# Reading a nanobody interface with a Sphingomonas monooxygenase

The target is an antibiotic biosynthesis monooxygenase from Sphingomonas sp. Root710, and the sequence used may represent one domain of it. The binder is a nanobody (VHH) of 121 residues.

Target sequence: MYGLMGRMIAQPGQRDALIAILLEGTGDMPGCLSYVVARDAKDENAIWVTEVWDSKEAHAASLKLPAVQAAIAKGRPLIAGFDSYTETSPAGGVGLPR

Starting nanobody: QVQLVESGGGLVQAGGSLRLSCAASGFTDDDYAIRWYRQAPGKEREWVAAIDFEDGDTYYADSVKGRFTISRDNAKNTVYLQMNSLKPEDTAVYYCNVFEILGGGRFDEYWGQGTQVTVSA

Predicted complex (target, then binder):
């Protein structure tokens, strides 16, 4: 399994619009095991995105999907920046396959 | 090399209007967004407006919503900010910004030189 954890900063007042765009892009993504978009509890502009994939290659392939490309294009104007990005090796968890 | 040129700033009375322009050039693809920011004296730079290049959807900071309109001229790779009902608190240097997502949590930003807008009471 291949994991990603990142924090995205939305333009002020645009966090919920950006969350909606991110969730539109998470339709049918082959090899995606988990994709969680969460509001940061303290920074009203911050969004955490945590992802688990079958493989790094499955994640890379997802970036070419039309729905994912459309979400990236729509989200780009609303993103102020990224301030955390971490690759992980998920060991398992509730909701993940064994 | 990316180049951003703002124009259209000036001195205007409260209640007046100005139109700012941002001409962008030097990009190798279309994977970017153009946004407007402003910085008043002694304050942090703040986001003002943005336009989505795919659907043409527009986004505004609460302080300017209903008064400012962002638009794009597809033929000229130019973005405009129409500023109506100007208030003294709109006085700032206005910056054009380009944002590119590179992947892997990386991004590039490009800034213009800025154009001064002064709104007198």

The site centred on a helical stretch of the target containing K74, R76, P77 and L78, continuing through I79 into a strand with G81 and F82. A loop bearing Q11, P12 and Q14 met the nanobody's framework. Residues are numbered sequentially along each chain, without an antibody numbering scheme.

All structures and outcomes here were computed, and none was tested in the laboratory. Every mutation was in the nanobody, and each variant was compared with the template, the best design up to that point.

## 1. D31E

D31 in CDR1 formed a hydrogen bond to target R76 through its backbone. Lengthening it to glutamate left predicted binding about the same, so the template stayed.

E31 kept that bond, although binder R35 lost its hydrogen bond to the backbone of target P77. A main-chain contact can plausibly survive such a conservative change of side chain.

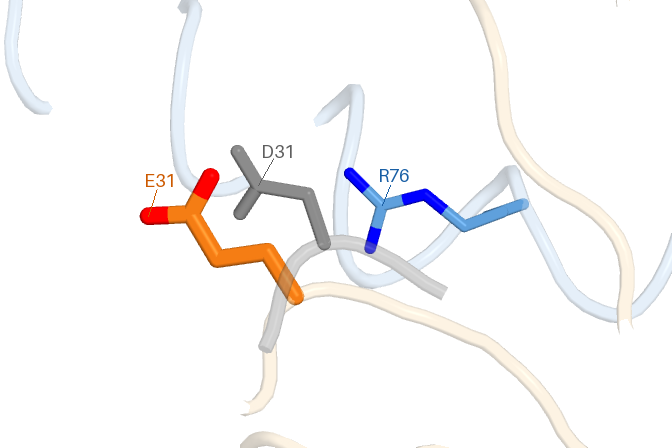
D31E beside target R76, with the old side chain gray, the new one orange and target residues blue. Each close-up shows one of several predicted models, with close polar atoms joined by dashes; the text follows the consensus of the predictions, so the two can differ.

## 2. G104P

G104 in CDR3 only grazed target Y85. With proline there, the nanobody was predicted to bind more weakly, and the mutation was dropped.

P104 packed against target H59, L63 and Y85, but binder R35 lost its bond to target P77, binder D55 its salt bridge to target K74, and binder I101 its contact with target F82. Replacing flexible glycine may have shifted the loop at the expense of established contacts.

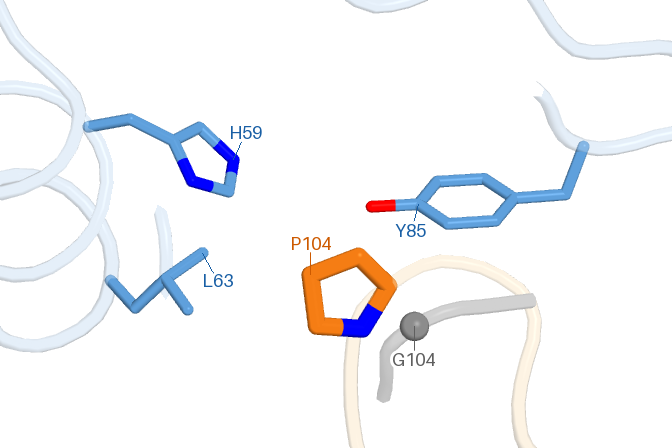
G104P with target H59, L63 and Y85.

## 3. E54L + Y59L + F107Y

In CDR2, E54 lay against target A70 and A73, and Y59 against target L78. F107 in CDR3 covered target G81 and F82. The triple mutant was a far poorer predicted binder and was discarded.

No reliable binding arrangement emerged. Removing a charge near target K74 or an aromatic ring from target L78 could have mattered, but the three effects cannot be separated.

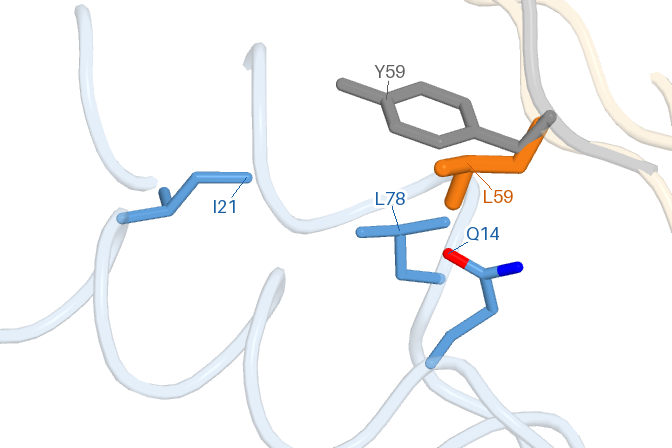
Y59L, laid onto the template's pose, with target Q14, I21 and L78.

## 4. Y32D

Y32 in CDR1 made only marginal contact with target R76. The modelled interface deteriorated sharply with aspartate, and tyrosine was retained.

The nanobody could no longer be placed with confidence. An acid near an arginine looks attractive, but the ring may have been supporting the binder's own loops. Its slight target contact does not explain so large a loss.

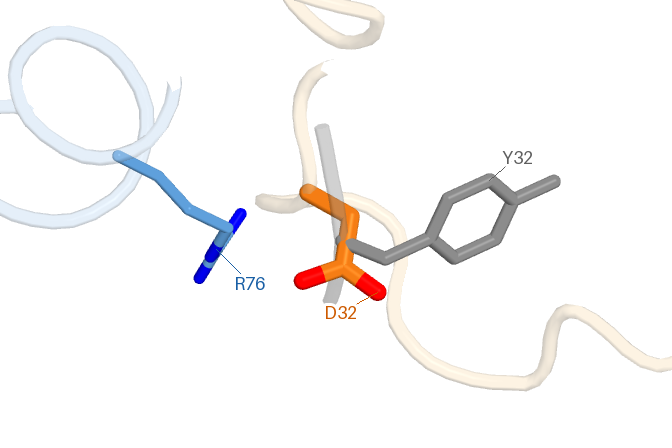
Y32D, laid onto the template's pose, near target R76.

## 5. F99R

F99 in CDR3 rested on target R76, I79 and G81. Arginine made the modelled interaction much weaker and was rejected.

The resulting complex was too uncertain to interpret. Phenylalanine probably suits this spot because its flat, nonpolar ring can lie across both side chains and backbone. Arginine gave up that shape and brought a positive charge close to target R76.

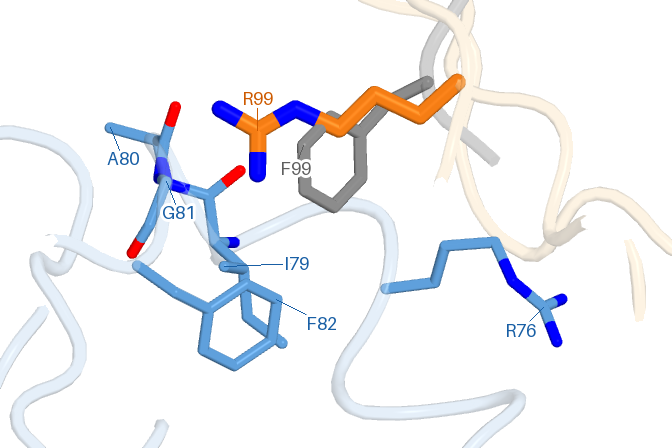
F99R, laid onto the template's pose, with target R76, I79, A80, G81 and F82.

## 6. D31Y

This variant placed tyrosine at D31, whose backbone bonded to target R76. It was a poorer predicted binder and was not kept.

The backbone bond survived. However, binder F99 exchanged its contact with target R76 for one with F82, and binder R35 lost its bond to target P77. Since glutamate had been tolerated, the ring's bulk or the missing negative charge may have been responsible.

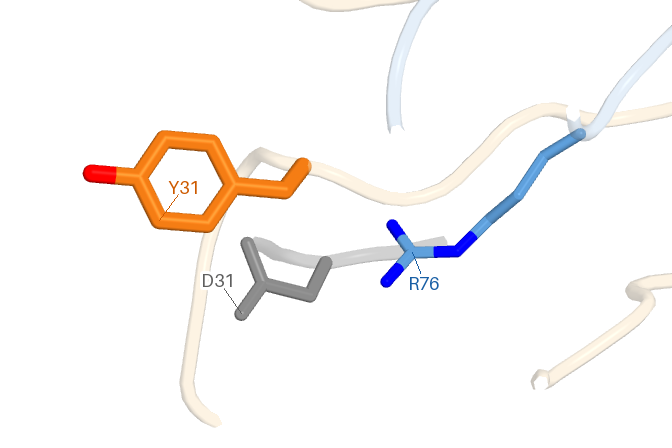
D31Y near target R76, with the old binder laid onto the new pose.

## 7. G104T

Threonine replaced G104, the CDR3 residue that brushed target Y85. The nanobody was predicted to bind far more weakly, leaving the template unchanged.

No dependable pose was found. Threonine and proline both add bulk and restrict the backbone, so their losses suggest that this loop needs glycine's small size or conformational freedom.

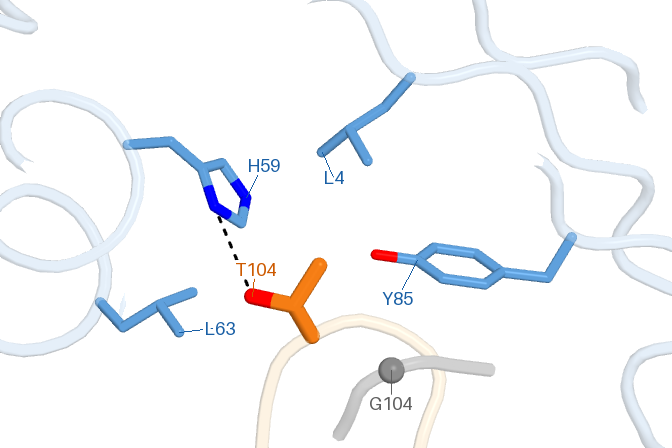
G104T with target L4, H59, L63 and Y85.

## 8. R35Y + D52S + F99G

R35 in CDR1 hydrogen-bonded to the backbone of target P77 and I79. D52 in CDR2 touched target K74, and F99 covered target R76, I79 and G81. Changing all three greatly weakened the modelled interaction, and none was adopted.

The binding mode became uncertain. Arginine is well suited to donating hydrogen bonds to the carbonyls exposed at a helix end, and glycine cannot replace a ring's packing. Either loss, or that of the acid, could have contributed.

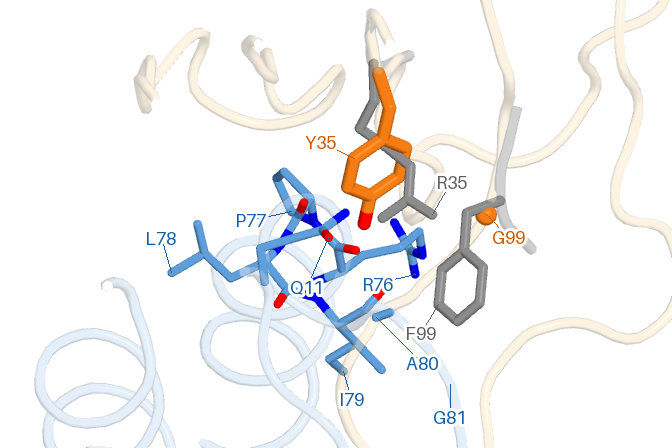
R35Y and F99G, laid onto the template's pose, with target Q11 and R76 through G81.

## 9. Y32N + I101L + G105L

Y32 skimmed target R76. In CDR3, I101 packed against target R76 and F82, while G105 lightly touched target F82 and Y85. This combination proved a much poorer predicted binder and was set aside.

There was no trustworthy complex to inspect. Losing the Y32 ring had already been costly, and leucine at 105 may have crowded the loop, but no single mutation can be blamed.

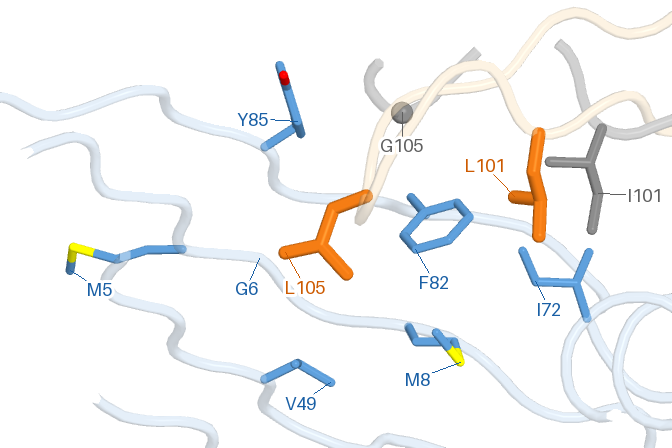
I101L and G105L with target residues including M5, M8, I72, F82 and Y85.

## 10. D31E + F107Y + D108A

D31 bonded through its backbone to target R76, F107 lay on target G81 and F82, and D108 in CDR3 had no persistent target contact. The modelled interface improved, and this variant became the template.

Y107 preserved the aromatic packing, E31 now only grazed target R76, and A108 remained out of steady contact. D31E alone had been neutral, which points tentatively to the added hydroxyl or the removed charge in CDR3. Neither was tested alone, and the contacts offer no clear explanation.

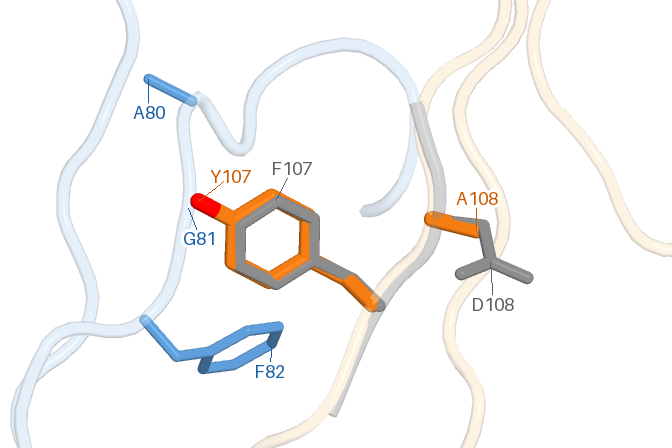
F107Y and D108A with target A80, G81 and F82.

## 11. R35M + I51T + E54L

R35 packed on target P77 and bonded to the backbone of target P77 and I79. In CDR2, I51 had slight contact with target P77, and E54 now lay against target K74. Predicted binding became far weaker, so all three mutations were rejected.

The model gave no convincing placement. Methionine cannot supply arginine's hydrogen bonds, leucine removes an acid beside a lysine, and threonine may pack less well within the nanobody. Their individual costs remain unknown.

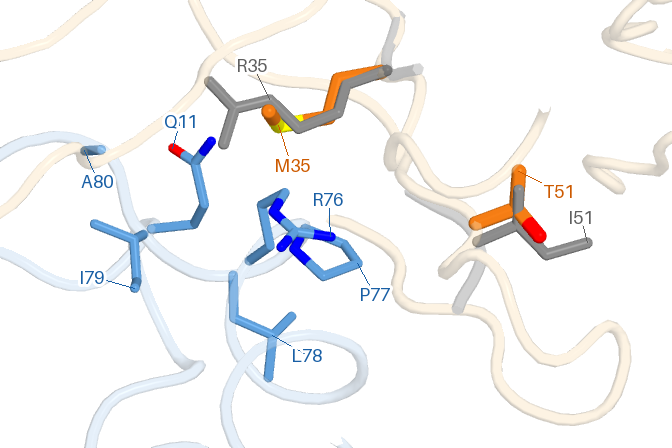
R35M and I51T, laid onto the template's pose, with target Q11 and R76 through A80.

## 12. D30N

D30 in CDR1 sat at the fringe of the interface, just reaching target R76. With asparagine, the nanobody was predicted to bind more tightly, and D30N joined the template.

N30 made equally little contact, while binder E54 regained its packing on target A73. Removing one charge from this acidic stretch may have helped the loops settle, though the contacts explain little of the gain.

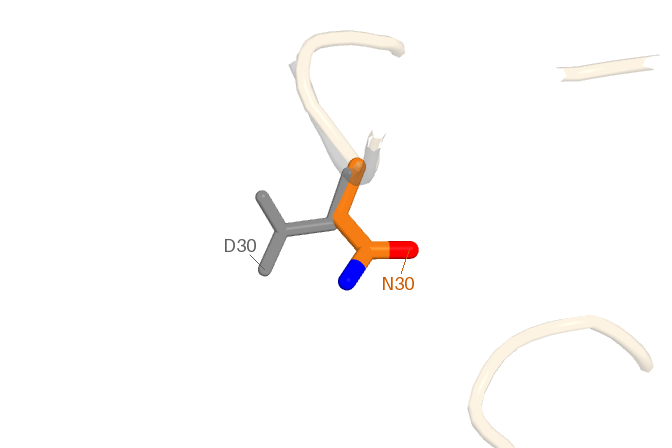
D30N, with no target residue close enough to be drawn.

## 13. I34V + D57S + G103P

I34 in CDR1, D57 in CDR2 and G103 in CDR3 all lacked steady contact with the target. Mutating them together made the modelled interface much worse, and the template stood.

S57 brushed target K74 and P77, while V34 and P103 still made no lasting contact. Binder D52 and E54 both lost target K74, and E54 also lost target A73. Altered internal packing or loop shape may have displaced these neighbours.

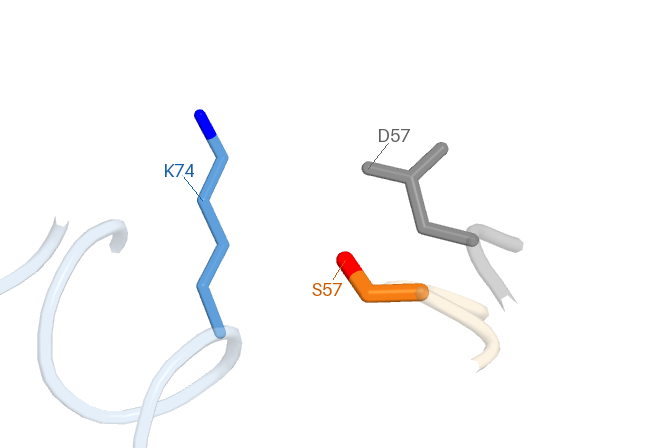
D57S near target K74.

## 14. I101L

I101 packed against target R76 and F82. Its isomer leucine gave a weaker modelled interaction and was not carried forward.

L101 kept both contacts and also reached target I79. Elsewhere, binder D52 gained target P77 and binder Y60 formed a backbone hydrogen bond to target Q14, but binder W47 lost target P12 and binder Y59 lost target Q14. The different branching may have nudged the whole nanobody, although this mixed picture does not clearly explain the decline.

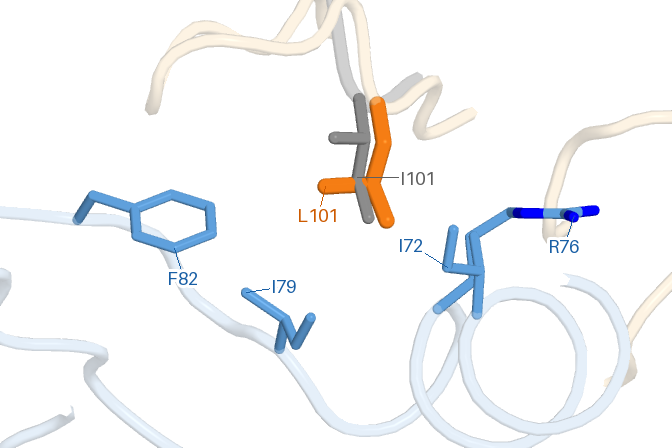
I101L with target I72, R76, I79 and F82.

## 15. D57S + E100K + I101L

Neither D57 nor the CDR3 residue E100 touched the target consistently, whereas I101 rested on target R76 and F82. The variant was predicted to bind about as well as the template, which was retained.

S57 grazed target K74 and P77, L101 added target I79, and K100 made no steady contact. Binder D52 left target K74 for A73 and a salt bridge with R76. Binder R35 traded its hydrogen bond to target P77 for packing, and binder E54 lost target A73. The accompanying mutations apparently offset leucine's cost.

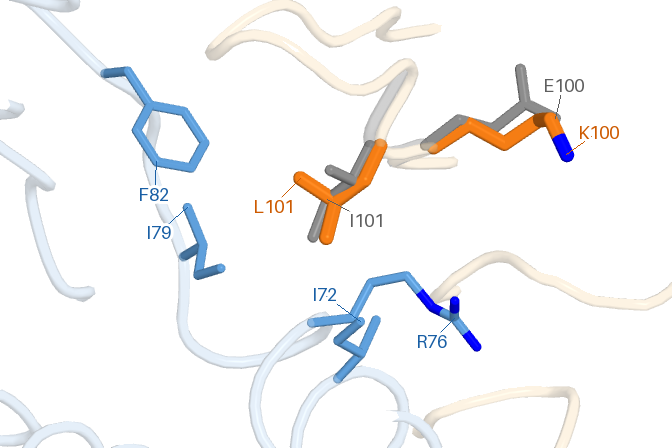
I101L and E100K with target I72, R76, I79 and F82.

## 16. A33P + A50G + D52F

A33 in CDR1 nestled against target R76 and P77. In CDR2, A50 touched target P77 and D52 touched target K74. The modelled interaction weakened greatly, and the mutations were discarded.

The nanobody adopted a different pose, with F52 on target K64, P66 and Q69, P33 barely reaching target Q69, and G50 out of steady contact. The two alanines probably formed a close-fitting seat for the target's proline, which these changes together may have disrupted.

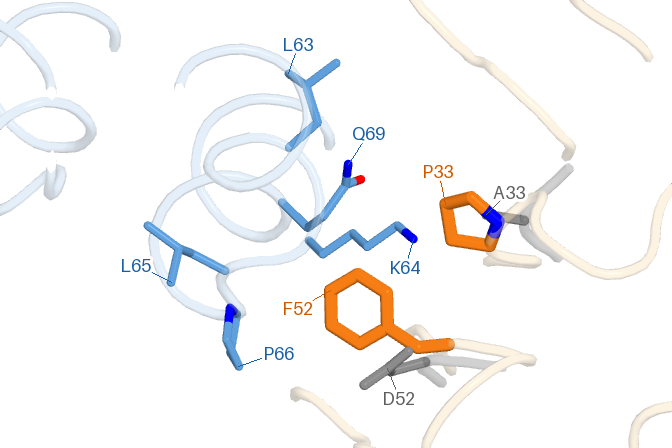
D52F and A33P with target L63, K64, L65, P66 and Q69, the old binder laid onto the new pose.

## 17. E31I + F99L + I101L

E31 lightly contacted target R76, F99 packed on target R76 and I79, and I101 on target R76 and F82. The result was a far poorer predicted binder, so the template was kept.

Its position on the target was unresolved. All three mutations altered the surroundings of target R76, and hydrophobicity alone was evidently insufficient. Side-chain shape or the lost acid may have mattered.

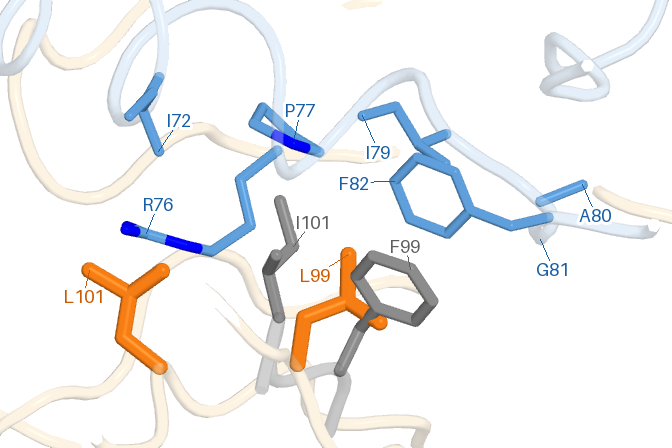
F99L and I101L, laid onto the template's pose, with target residues including R76, P77, I79 and F82.

## 18. I51L + Y59F + F99L

I51 just reached target P77, Y59 lay against target Q14 and L78, and F99 against target R76 and I79. With these substitutions, the modelled interface deteriorated severely, and none was retained.

L51 lost its slight contact, but F59 and L99 kept their predecessors' partners. New hydrogen bonds to target R76 involved the backbones of binder L99 and E31 and the side of the interface held by binder R35, which bonded to R76's backbone and packed on target P77. These contacts do not explain the loss, although every variant lacking F99 had fared badly.

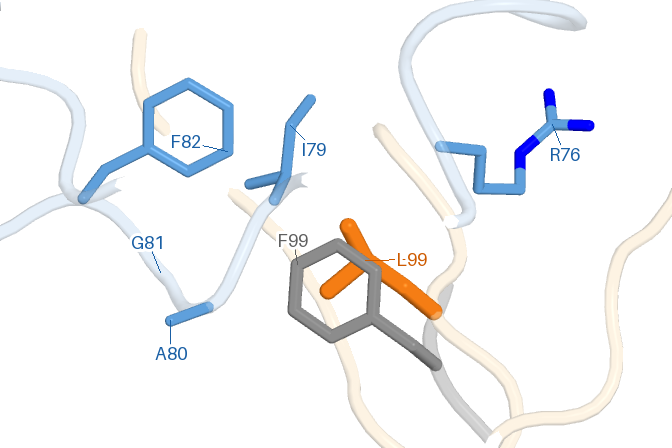
F99L with target R76, I79, A80, G81 and F82.

## 19. E100K

E100 had no sustained contact with the target. Reversing its charge gave a nanobody predicted to bind more weakly, and glutamate stayed.

K100 likewise made no steady contact. Binder D52 and E54 formed salt bridges with target R76, but D52 moved from target K74 to P77, E54 lost target A73, and binder R35 lost its bond to target P77. A positive charge may have unsettled the arrangement around this basic helix. The effect depended on context, since E100K had been tolerated alongside D57S and I101L.

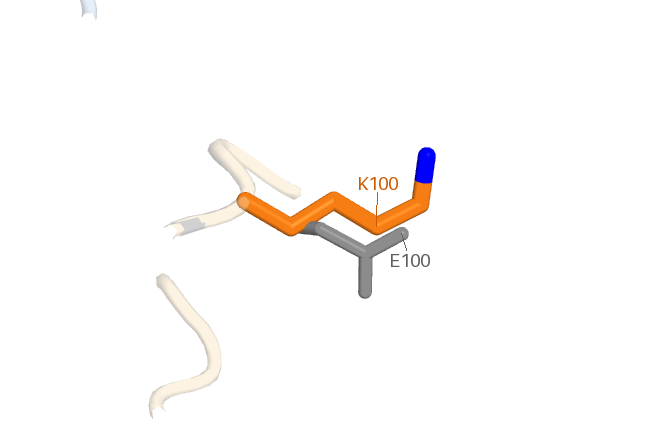
E100K, with no target residue close enough to be drawn.

## The resulting design

The best design was variant 12, carrying D30N + D31E + F107Y + D108A. It was a far better predicted binder than the starting nanobody, with a confidently modelled interface.

Final nanobody: QVQLVESGGGLVQAGGSLRLSCAASGFTDNEYAIRWYRQAPGKEREWVAAIDFEDGDTYYADSVKGRFTISRDNAKNTVYLQMNSLKPEDTAVYYCNVFEILGGGRYAEYWGQGTQVTVSA

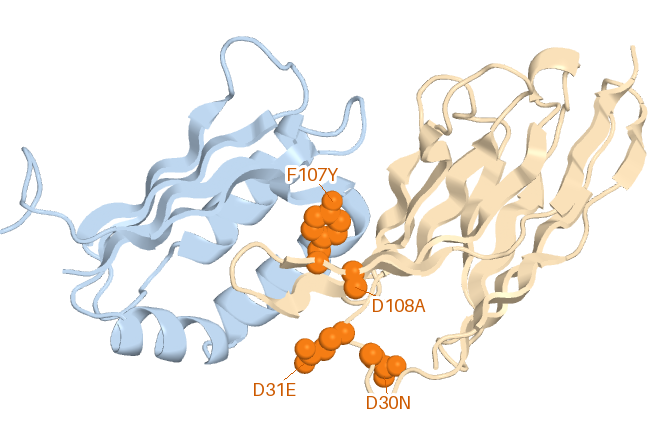
The final complex, with the target pale blue, the binder pale orange and side chains that differ from the start shown as orange spheres.

## What this target wants from a binder

The predictions favor a close fit around target R76 and P77. Small alanines at binder positions 33 and 50 met the proline, and R35 supplied hydrogen bonds to the backbone of target P77 and I79. Phenylalanine at 99, isoleucine at 101 and an aromatic ring at 107, tyrosine in the best design, covered the surface from target R76 to F82.

On the flanks, the models favor keeping the binder's acidic D52, E54 and D55 beside target K74, and its aromatic Y37, W47 and Y59 against the target's Q11 to Q14 loop and L78. Several of these were never changed individually, so their roles are inferred from contacts.

The predictions argue against replacing binder F99, Y32 or G104, placing tyrosine at 31, or introducing I101L or E100K alone. They favor modest changes at the rim, such as neutral asparagine at 30, that preserve the central packing. Extra contacts or salt bridges were not enough by themselves to improve predicted binding.